User: A helix tyrosine sits where my antibody's heavy and light chains meet their target, a plasmid stabilization system protein from Sphingobacteriaceae. What surrounds it?

Target: MYNIRFHPAAETEYLEAYQWYEERLEGLGQRFSHAVEKQISLISKKPEQYQLKKRDCRESKVEVFPYIIVFKMYPERNEILITAIFHTSRKPVKKFRK

Starting Fv: VH: QVQLVQSGAEVKKPGASVKVSCKASGYTFTLYYMHWVRQAPGQGLEWMGYIYAYDGETKYAQNFQDRVTMTRDTSISTAYMELSRLRSDDTAVYYCARPPLLLVFRSPLLYWGQGTTVTVSS VL: DIVMSQSPSSLSASVGDRVTITCKSSQSLTYTPANYNFLAWYQQKPGKSPKLLIYWGYLRQSGVPDRFSGSGSGTDFTLTISSLQPEDFATYYCQQSYDLVTFGQGTKLEIK

A model of the two together, with the target as the first chain:
């Protein structure tokens, strides 16, 4: 099982998404965060199952919600860096970070 | 359903140490920070620090830095707070508390343990 | 360390009253560029654990009655209870999480 960390920009995206859903409907941000947690837990166990994309990043869809978790593996440190919590309607060029 | 269940009350003498446990259930323990907060009788809430459950990385409030040790055991989803060189003014209720969101340390505290009373008296 | 100051320290009020409690920080709690304020409000009754009411300055936690509202930004924040109920007599704390964590000293709300 890998150690999980957020890039600061991914943390911001996560907080923004949570806030957006909670403002729309009380409790919807909590449902979103539960879906994100579920997916991050799956990633931490078998991250190599996700297809390698640009810039050494991999993607995993958040169930129900229009978000993708973008991450990089650092096997030498047993670490995964979450680089984005990305809304699928945004421009793809903004998806991948160094 | 998230639950934080703390160890029972403790009575200690000055100079001793106390180790309070906080057993977590209903969520993935290793993905969350755990905070410790205490409250002396008739006083306000005082933050003591946090631990990241996966790797055990800690941050402590400055006034506890030299006396507090926070640890965890991921195999039983349990966080620990140990306070050494106890004084009578360490008499307080000690709480563990978890943020609402995984991996976020800049956060409010949503889920609280029931509290553990530590009494330090000679 | 960010110092949090609450006002008043105690307050007497009657059921049905509108109450405001203020919290002032020694530094801005605003996170840019998204304009978040890392400020939360808690209610605590004797012998009980604190209960989260409001976070990020204004968002109401799930299950908290809508008579509770939070406002303010930067260094100045307000908790408002629009119409007091018997169950609202408690102690209220603000909390910053911008840089580590600190709590205000508390505001005790008592029945008049």
């Amino acid at each position: 099982m890998y150690n999980i960390r957020f890039h600061p920009a991914a943390e911001t995206e996560y907080l923004e998404a949570y806030q957006w859903y909670e403002e729309r409907l009380e409790g919807l941000g909590q449902r979103f965060s539960h879906a994100v947690e579920k997916q991050i837990s799956l990633i931490s166990k078998k991250p190599e199952q996700y297809q390698l994309k640009k810039r050494d990043c991999r993607e995993s869809k958040v169930e129900v919600f229009p978000y993708i978790i973008v991450f990089k593996m650092y096997p030498e440190r047993n670490e995964i860096l979450i680089t984005a919590i990305f809304h699928t309607s945004r421009k793809p060029v903004k998806k991948f970070r160094k | 359903q998230v639950q934080l269940v703390q160890s029972g009350a403790e009575v200690k003498k000055p100079g001793a140490s106390v180790k309070v446990s906080c057993k977590a259930s209903g969520y993935t323990f290793t993905l969350y920070y755990m905070h410790w907060v205490r409250q002396a009788p008739g006083q306000g809430l005082e933050w003591m620090g946090y631990i990241y459950a996966y790797d055990g990385e800690t941050k402590y409030a400055q006034n506890f830095q030299d006396r507090v040790t926070m640890t965890r055991d991921t195999s039983i989803s349990t966080a620990y707070m140990e306070l050494s060189r106890l004084r009578s003014d360490d008499t307080a209720v000690y709480y563990c508390a978890r943020p609402p969101l995984l991996l976020v340390f800049r956060s409010p505290l949503l889920y609280w343990g029931q509290g553990t009373t530590v009494t330090v008296s000679s | 360390d960010i110092v949090m100051s609450q006002s008043p320290s105690s307050l007497s009020a009657s059921v049905g009253d509108r109450v405001t409690i203020t919290c002032k920080s020694s530094q801005s709690l605003t996170y840019t560029p998204a304009n978040y304020n890392f400020l939360a409000w808690y209610q605590q009754k004797p012998g009980k654990s604190p209960k989260l009411l409001i976070y990020w300055g204004y968002l109401r936690q799930s299950g908290v009655p809508d008579r509770f509202s939070g406002s303010g930004s930067g260094t100045d924040f307000t908790l408002t209870i629009s119409s007091l109920q018997p169950e609202d007599f408690a102690t209220y704390y603000c909390q910053q999480s911008y840089d580590l964590v600190t709590f205000g000293q508390g505001t005790k709300l008592e029945i008049k």

Model: That is target Y18, numbering sequentially along each chain, including the antibody's. The site combines nonpolar side chains, such as target I4, F6, L15 and I40, with several glutamates. All structures and binding effects here are predictions from evaluating modelled interfaces, and none is measured.

User: What does heavy Y32H + Y52S do?

Model: Heavy Y32 rests against and hydrogen-bonds to target E37, while heavy Y52 bonds to the target I4 backbone. The candidate scores below the start, which remains the running best. Histidine keeps the packing without the bond, serine loses contact, and heavy Y54 loosens from the target's N-terminus. Either lost tyrosine could be responsible.

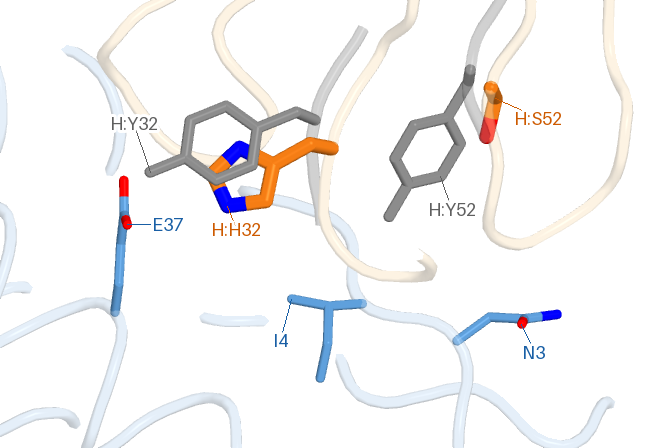
Heavy Y32H + Y52S near target N3, I4 and E37, with old side chains gray, new ones orange and target residues blue. Here and below, any dashes link polar atoms that lie close in one sampled model; the text follows the consensus of the predictions, so the two can differ.

User: And heavy L31K?

Model: The leucine lies against target I4, I40 and S41. Predicted affinity holds level, so the start stays. Lysine only grazes target S41, but heavy D55 and E57 gain salt bridges to target R5, perhaps offsetting the lost packing.

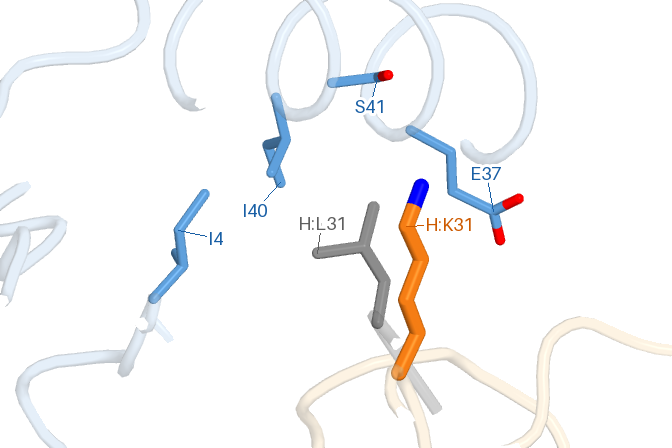
Heavy L31K beside target I4, I40 and S41.

User: What about heavy L101Q?

Model: This CDR-H3 leucine sits against target Y14 and Y18. The change is computed to be unfavorable and is dropped. Glutamine still reaches both rings and adds target L15, so the likely cost is burying a polar amide without a hydrogen-bond partner.

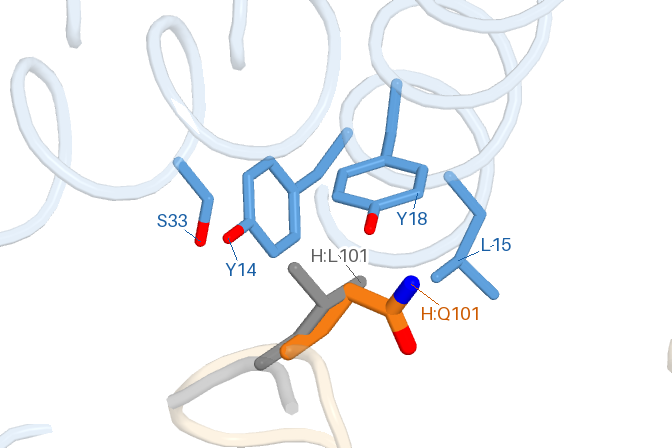
Heavy L101Q among target Y14, L15 and Y18.

User: How does heavy D55S + L103V fare?

Model: Heavy D55 brushes target N3, and heavy L103 covers target I4 and F6. The candidate scores about even with the running best and is set aside. Serine has no lasting contact and valine only skims target E11, suggesting this leucine's packing is dispensable.

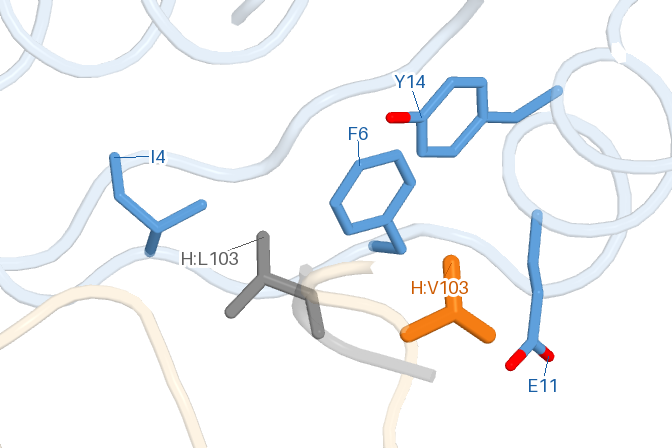
Heavy L103V with target I4, F6 and E11.

User: What happens with heavy P100L + light T30L?

Model: Neither original residue has a consistent target contact. Predicted affinity rises, and this becomes the running best. Heavy L100 reaches target Y18 and Q30, heavy V104 gains target F6 and E11, and light L30 stays off the target. Fuller CDR-H3 packing is a plausible cause, though neither change is tested alone.

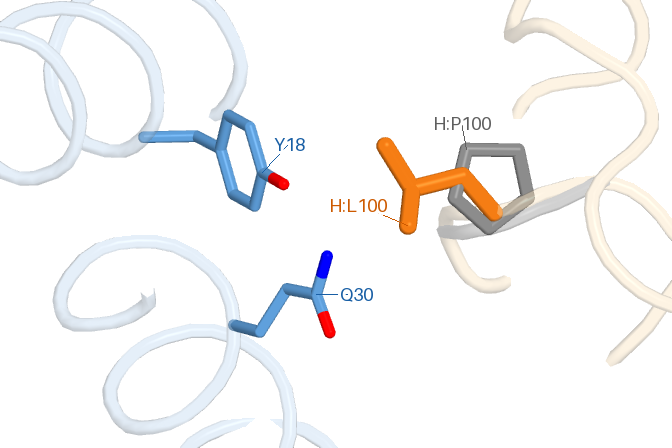
Heavy P100L beside target Y18 and Q30.

User: On that background, heavy Y54V + L102Y?

Model: Heavy Y54 contacts target M1, Y2, N3 and N78, while heavy L102 lies against target Y14 and E37. The pair comes out behind in the prediction and is discarded. Valine retains only target N3, the new tyrosine shifts to target F6 and I40, and heavy T28 loses its backbone bond to target E37. The bulkier ring may fit poorly, but the valine could also contribute.

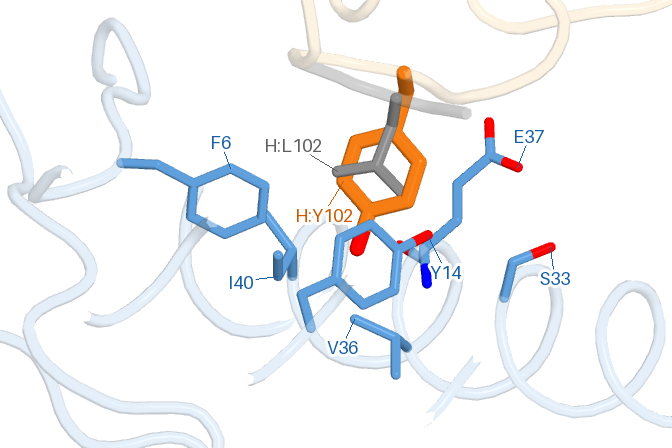
Heavy L102Y among target F6, Y14, E37 and I40.

User: And light Y31S + Y36I?

Model: In CDR-L1, light Y31 hydrogen-bonds to target T12, and light Y36 leans on target L15 and Q19. The pair is expected to enhance affinity, and both changes carry forward. Serine loses the bond and isoleucine keeps only target L15, while light R60 gains a salt bridge to target E26. Less bulk may let the light chain settle differently.

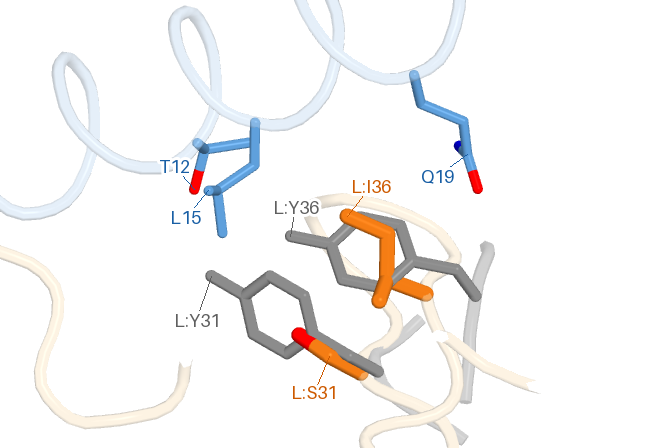
Light Y31S + Y36I near target T12, L15 and Q19.

User: What does the reversal, light S31Y, show?

Model: The serine has no stable partner on the target. Predicted affinity is essentially unchanged, so serine stays. Tyrosine restores the bond to target T12 without evident benefit, which points to light Y36I as the source of the preceding gain.

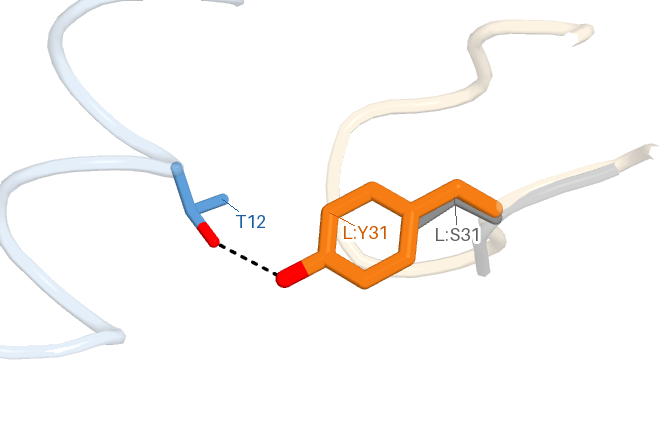
Light S31Y beside target T12.

User: How about heavy L102R + V104H?

Model: Heavy L102 now touches target E37 and I40, and heavy V104 nestles among target F6, E11, Y14 and L15. Predicted affinity falls, and the running best stands. Arginine keeps the leucine's partners, adding target I4 and a bond from its own backbone to target E37. Histidine only grazes target E11. Vacating that largely nonpolar patch may be the cost, though a charge beside the target's isoleucines could also hurt.

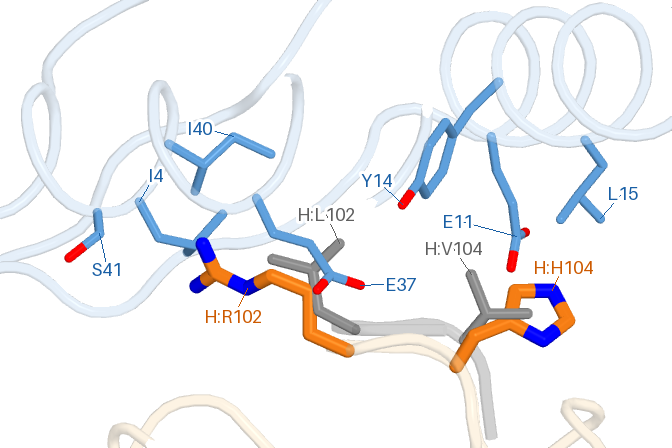
Heavy L102R + V104H with target I4, E11, Y14, L15, E37 and I40.

User: What about heavy Y54D?

Model: The tyrosine spreads over target M1, Y2 and N3, hydrogen-bonding to the backbone there and to target N78. The change is computed to be neutral and is not kept. Aspartate touches target N3 and bonds to the target I4 backbone. The ring's broad contact seems to be worth less than it looks.

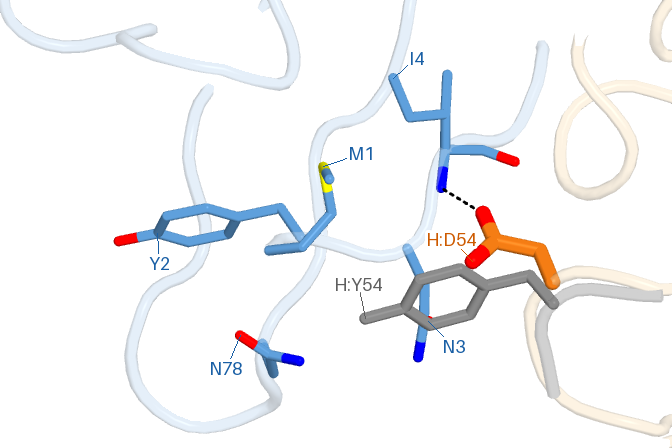
Heavy Y54D near target M1, Y2, N3, I4 and N78.

User: And heavy L31P + light N35Y?

Model: Heavy L31 meets target I4, I40 and S41, while light N35 skims target Q19. The candidate comes out level in the prediction, leaving the running best in place. Proline loses the leucine's contacts, and tyrosine also just skims target Q19. As with lysine, heavy position 31 appears tolerant.

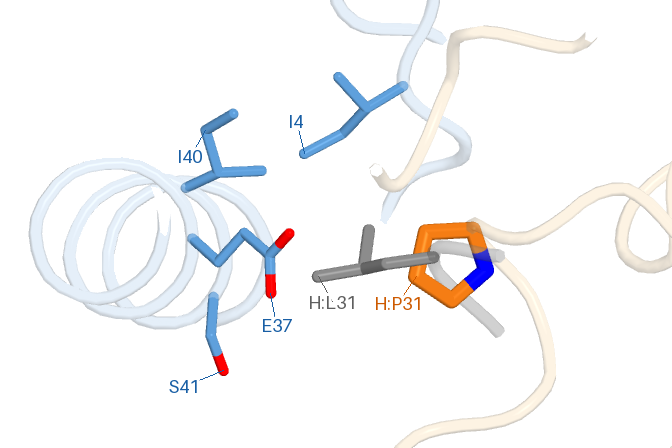
Heavy L31P with target I4, I40 and S41.

User: What comes of light I36T + R60N?

Model: Light I36 touches target L15, and light R60 pairs with target E26. Predicted affinity stays about the same, and neither change is adopted. Threonine hydrogen-bonds to target Q19, while asparagine only brushes target E22. Salt bridges to target E26 and R5 disappear, so either they contribute little or the new bond compensates.

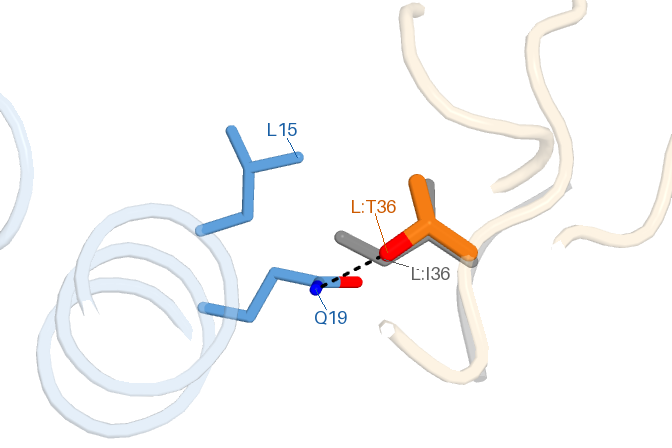
Light I36T beside target L15 and Q19.

User: What if heavy Y54D + L103G are combined?

Model: Heavy Y54 covers the target's N-terminus, and heavy L103 rests on target I4 and F6. This scores alongside the running best, which stays. Aspartate behaves as it does alone, and glycine scarcely reaches target F6. Again, heavy position 103 seems not to need a large side chain.

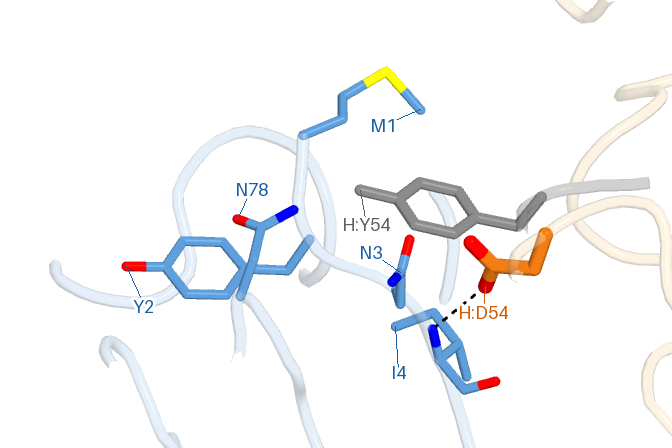
Heavy Y54D with target M1, Y2, N3, I4 and N78.

User: And heavy Y54G?

Model: The tyrosine still engages target M1, Y2, N3 and N78. Its removal is computed to be favorable, giving a new running best. Glycine hardly meets target N3, but heavy Y33 gains a hydrogen bond to target R5. Since aspartate brings no such gain, glycine's flexibility or lack of a side chain may help CDR-H2 settle against the target strand.

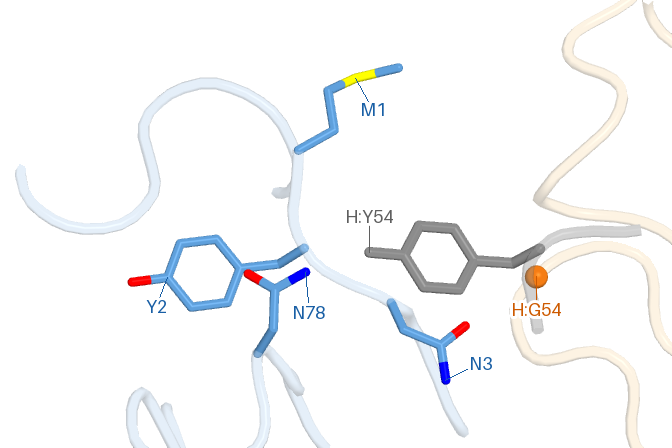
Heavy Y54G near target M1, Y2, N3 and N78.

User: How does heavy L31W + light I36L compare?

Model: Heavy L31 sits on target I4, I40 and S41, and light I36 on target L15. The pair is expected to leave affinity much the same and is not retained. Both keep those partners, with tryptophan adding target E37 and leucine adding target Q19. Extra contact here apparently earns little.

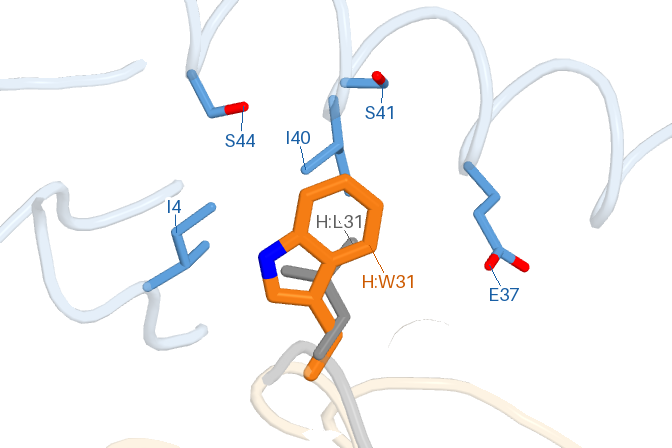
Heavy L31W among target I4, E37, I40 and S41.

User: What about heavy L102P + V104I?

Model: Heavy L102 contacts target E37 and I40, and heavy V104 contacts target F6, E11, Y14 and L15. The prediction is roughly a tie, so the running best holds. Proline makes only glancing contacts, while isoleucine preserves all the valine's partners. Keeping that patch under a branched nonpolar side chain may be what matters.

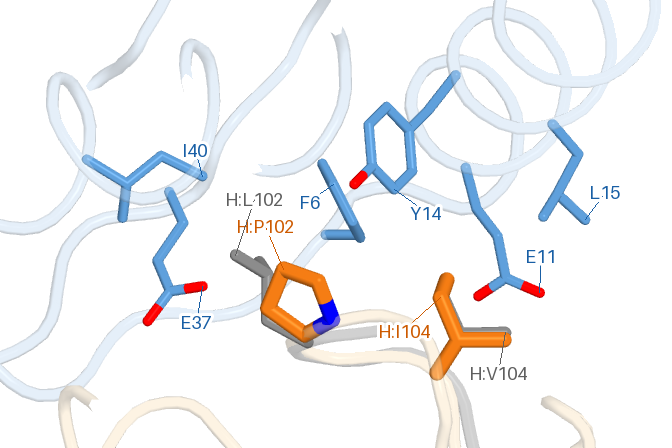
Heavy L102P + V104I with target F6, E11, Y14, L15, E37 and I40.

User: And heavy Y52F + light L59K?

Model: Heavy Y52 bonds to the target I4 backbone and lies against target R5, while light L59 touches target E22. Predicted affinity hardly moves, and neither change is kept. Phenylalanine loses the bond but stays on target R5. Lysine keeps target E22 and bonds to its backbone, and heavy T28 engages target E37. The tyrosine's hydroxyl may be optional, unless these gains mask its loss.

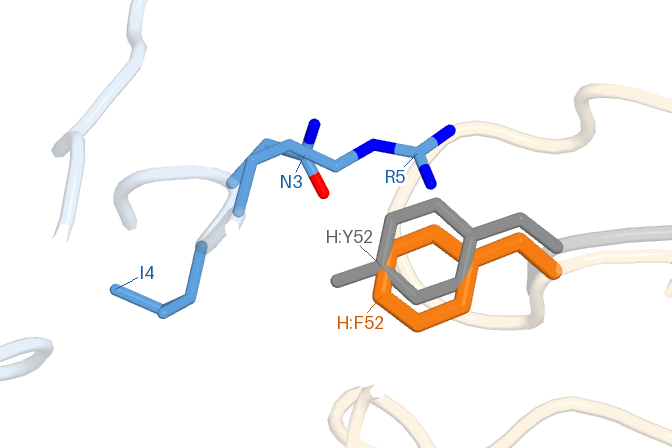
Heavy Y52F beside target N3, I4 and R5.

User: Which candidate ranks highest overall?

Model: The one carrying heavy Y54G + P100L and light T30L + Y31S + Y36I. It scores far above the start, and its interface is predicted with confidence.

Its sequence: VH: QVQLVQSGAEVKKPGASVKVSCKASGYTFTLYYMHWVRQAPGQGLEWMGYIYAGDGETKYAQNFQDRVTMTRDTSISTAYMELSRLRSDDTAVYYCARPLLLLVFRSPLLYWGQGTTVTVSS VL: DIVMSQSPSSLSASVGDRVTITCKSSQSLLSTPANINFLAWYQQKPGKSPKLLIYWGYLRQSGVPDRFSGSGSGTDFTLTISSLQPEDFATYYCQQSYDLVTFGQGTKLEIK

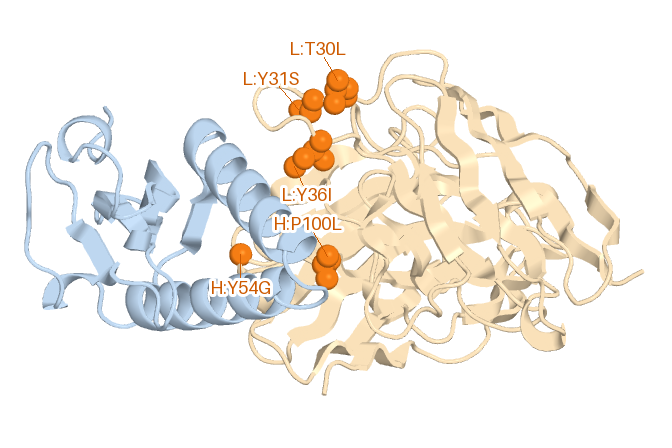
The whole final complex, with the target pale blue, the binder pale orange and side chains that differ from the start as orange spheres.

User: So what does this target want from a binder?

Model: The predictions favor a nonpolar CDR-H3 center, with heavy L101 against target Y14 and Y18, and valine or isoleucine at heavy 104 over target F6, Y14 and L15. Leucine at heavy 100 belongs to a favorable pair, although its direct contacts do not persist in the final model. Light Y55, W56 and Y58 line target Y18, Q19 and E23 with aromatic rings, but are never varied.

Around that center, the predictions favor less bulk in two places: glycine at heavy 54, and something smaller than tyrosine, such as isoleucine, at light 36. They also support keeping heavy Y32 at target E37 together with an aromatic ring at heavy 52. Heavy D55 and E57 complement target R5, and light R60 complements target E26, though those salt bridges appear dispensable. Heavy 31, heavy 103 and light 31 accept quite different side chains.

The predictions argue against glutamine at heavy 101. On the evidence of paired changes only, they also disfavor tyrosine or arginine at heavy 102, histidine at heavy 104, and swapping the tyrosines at heavy 32 and 52 for smaller polar residues.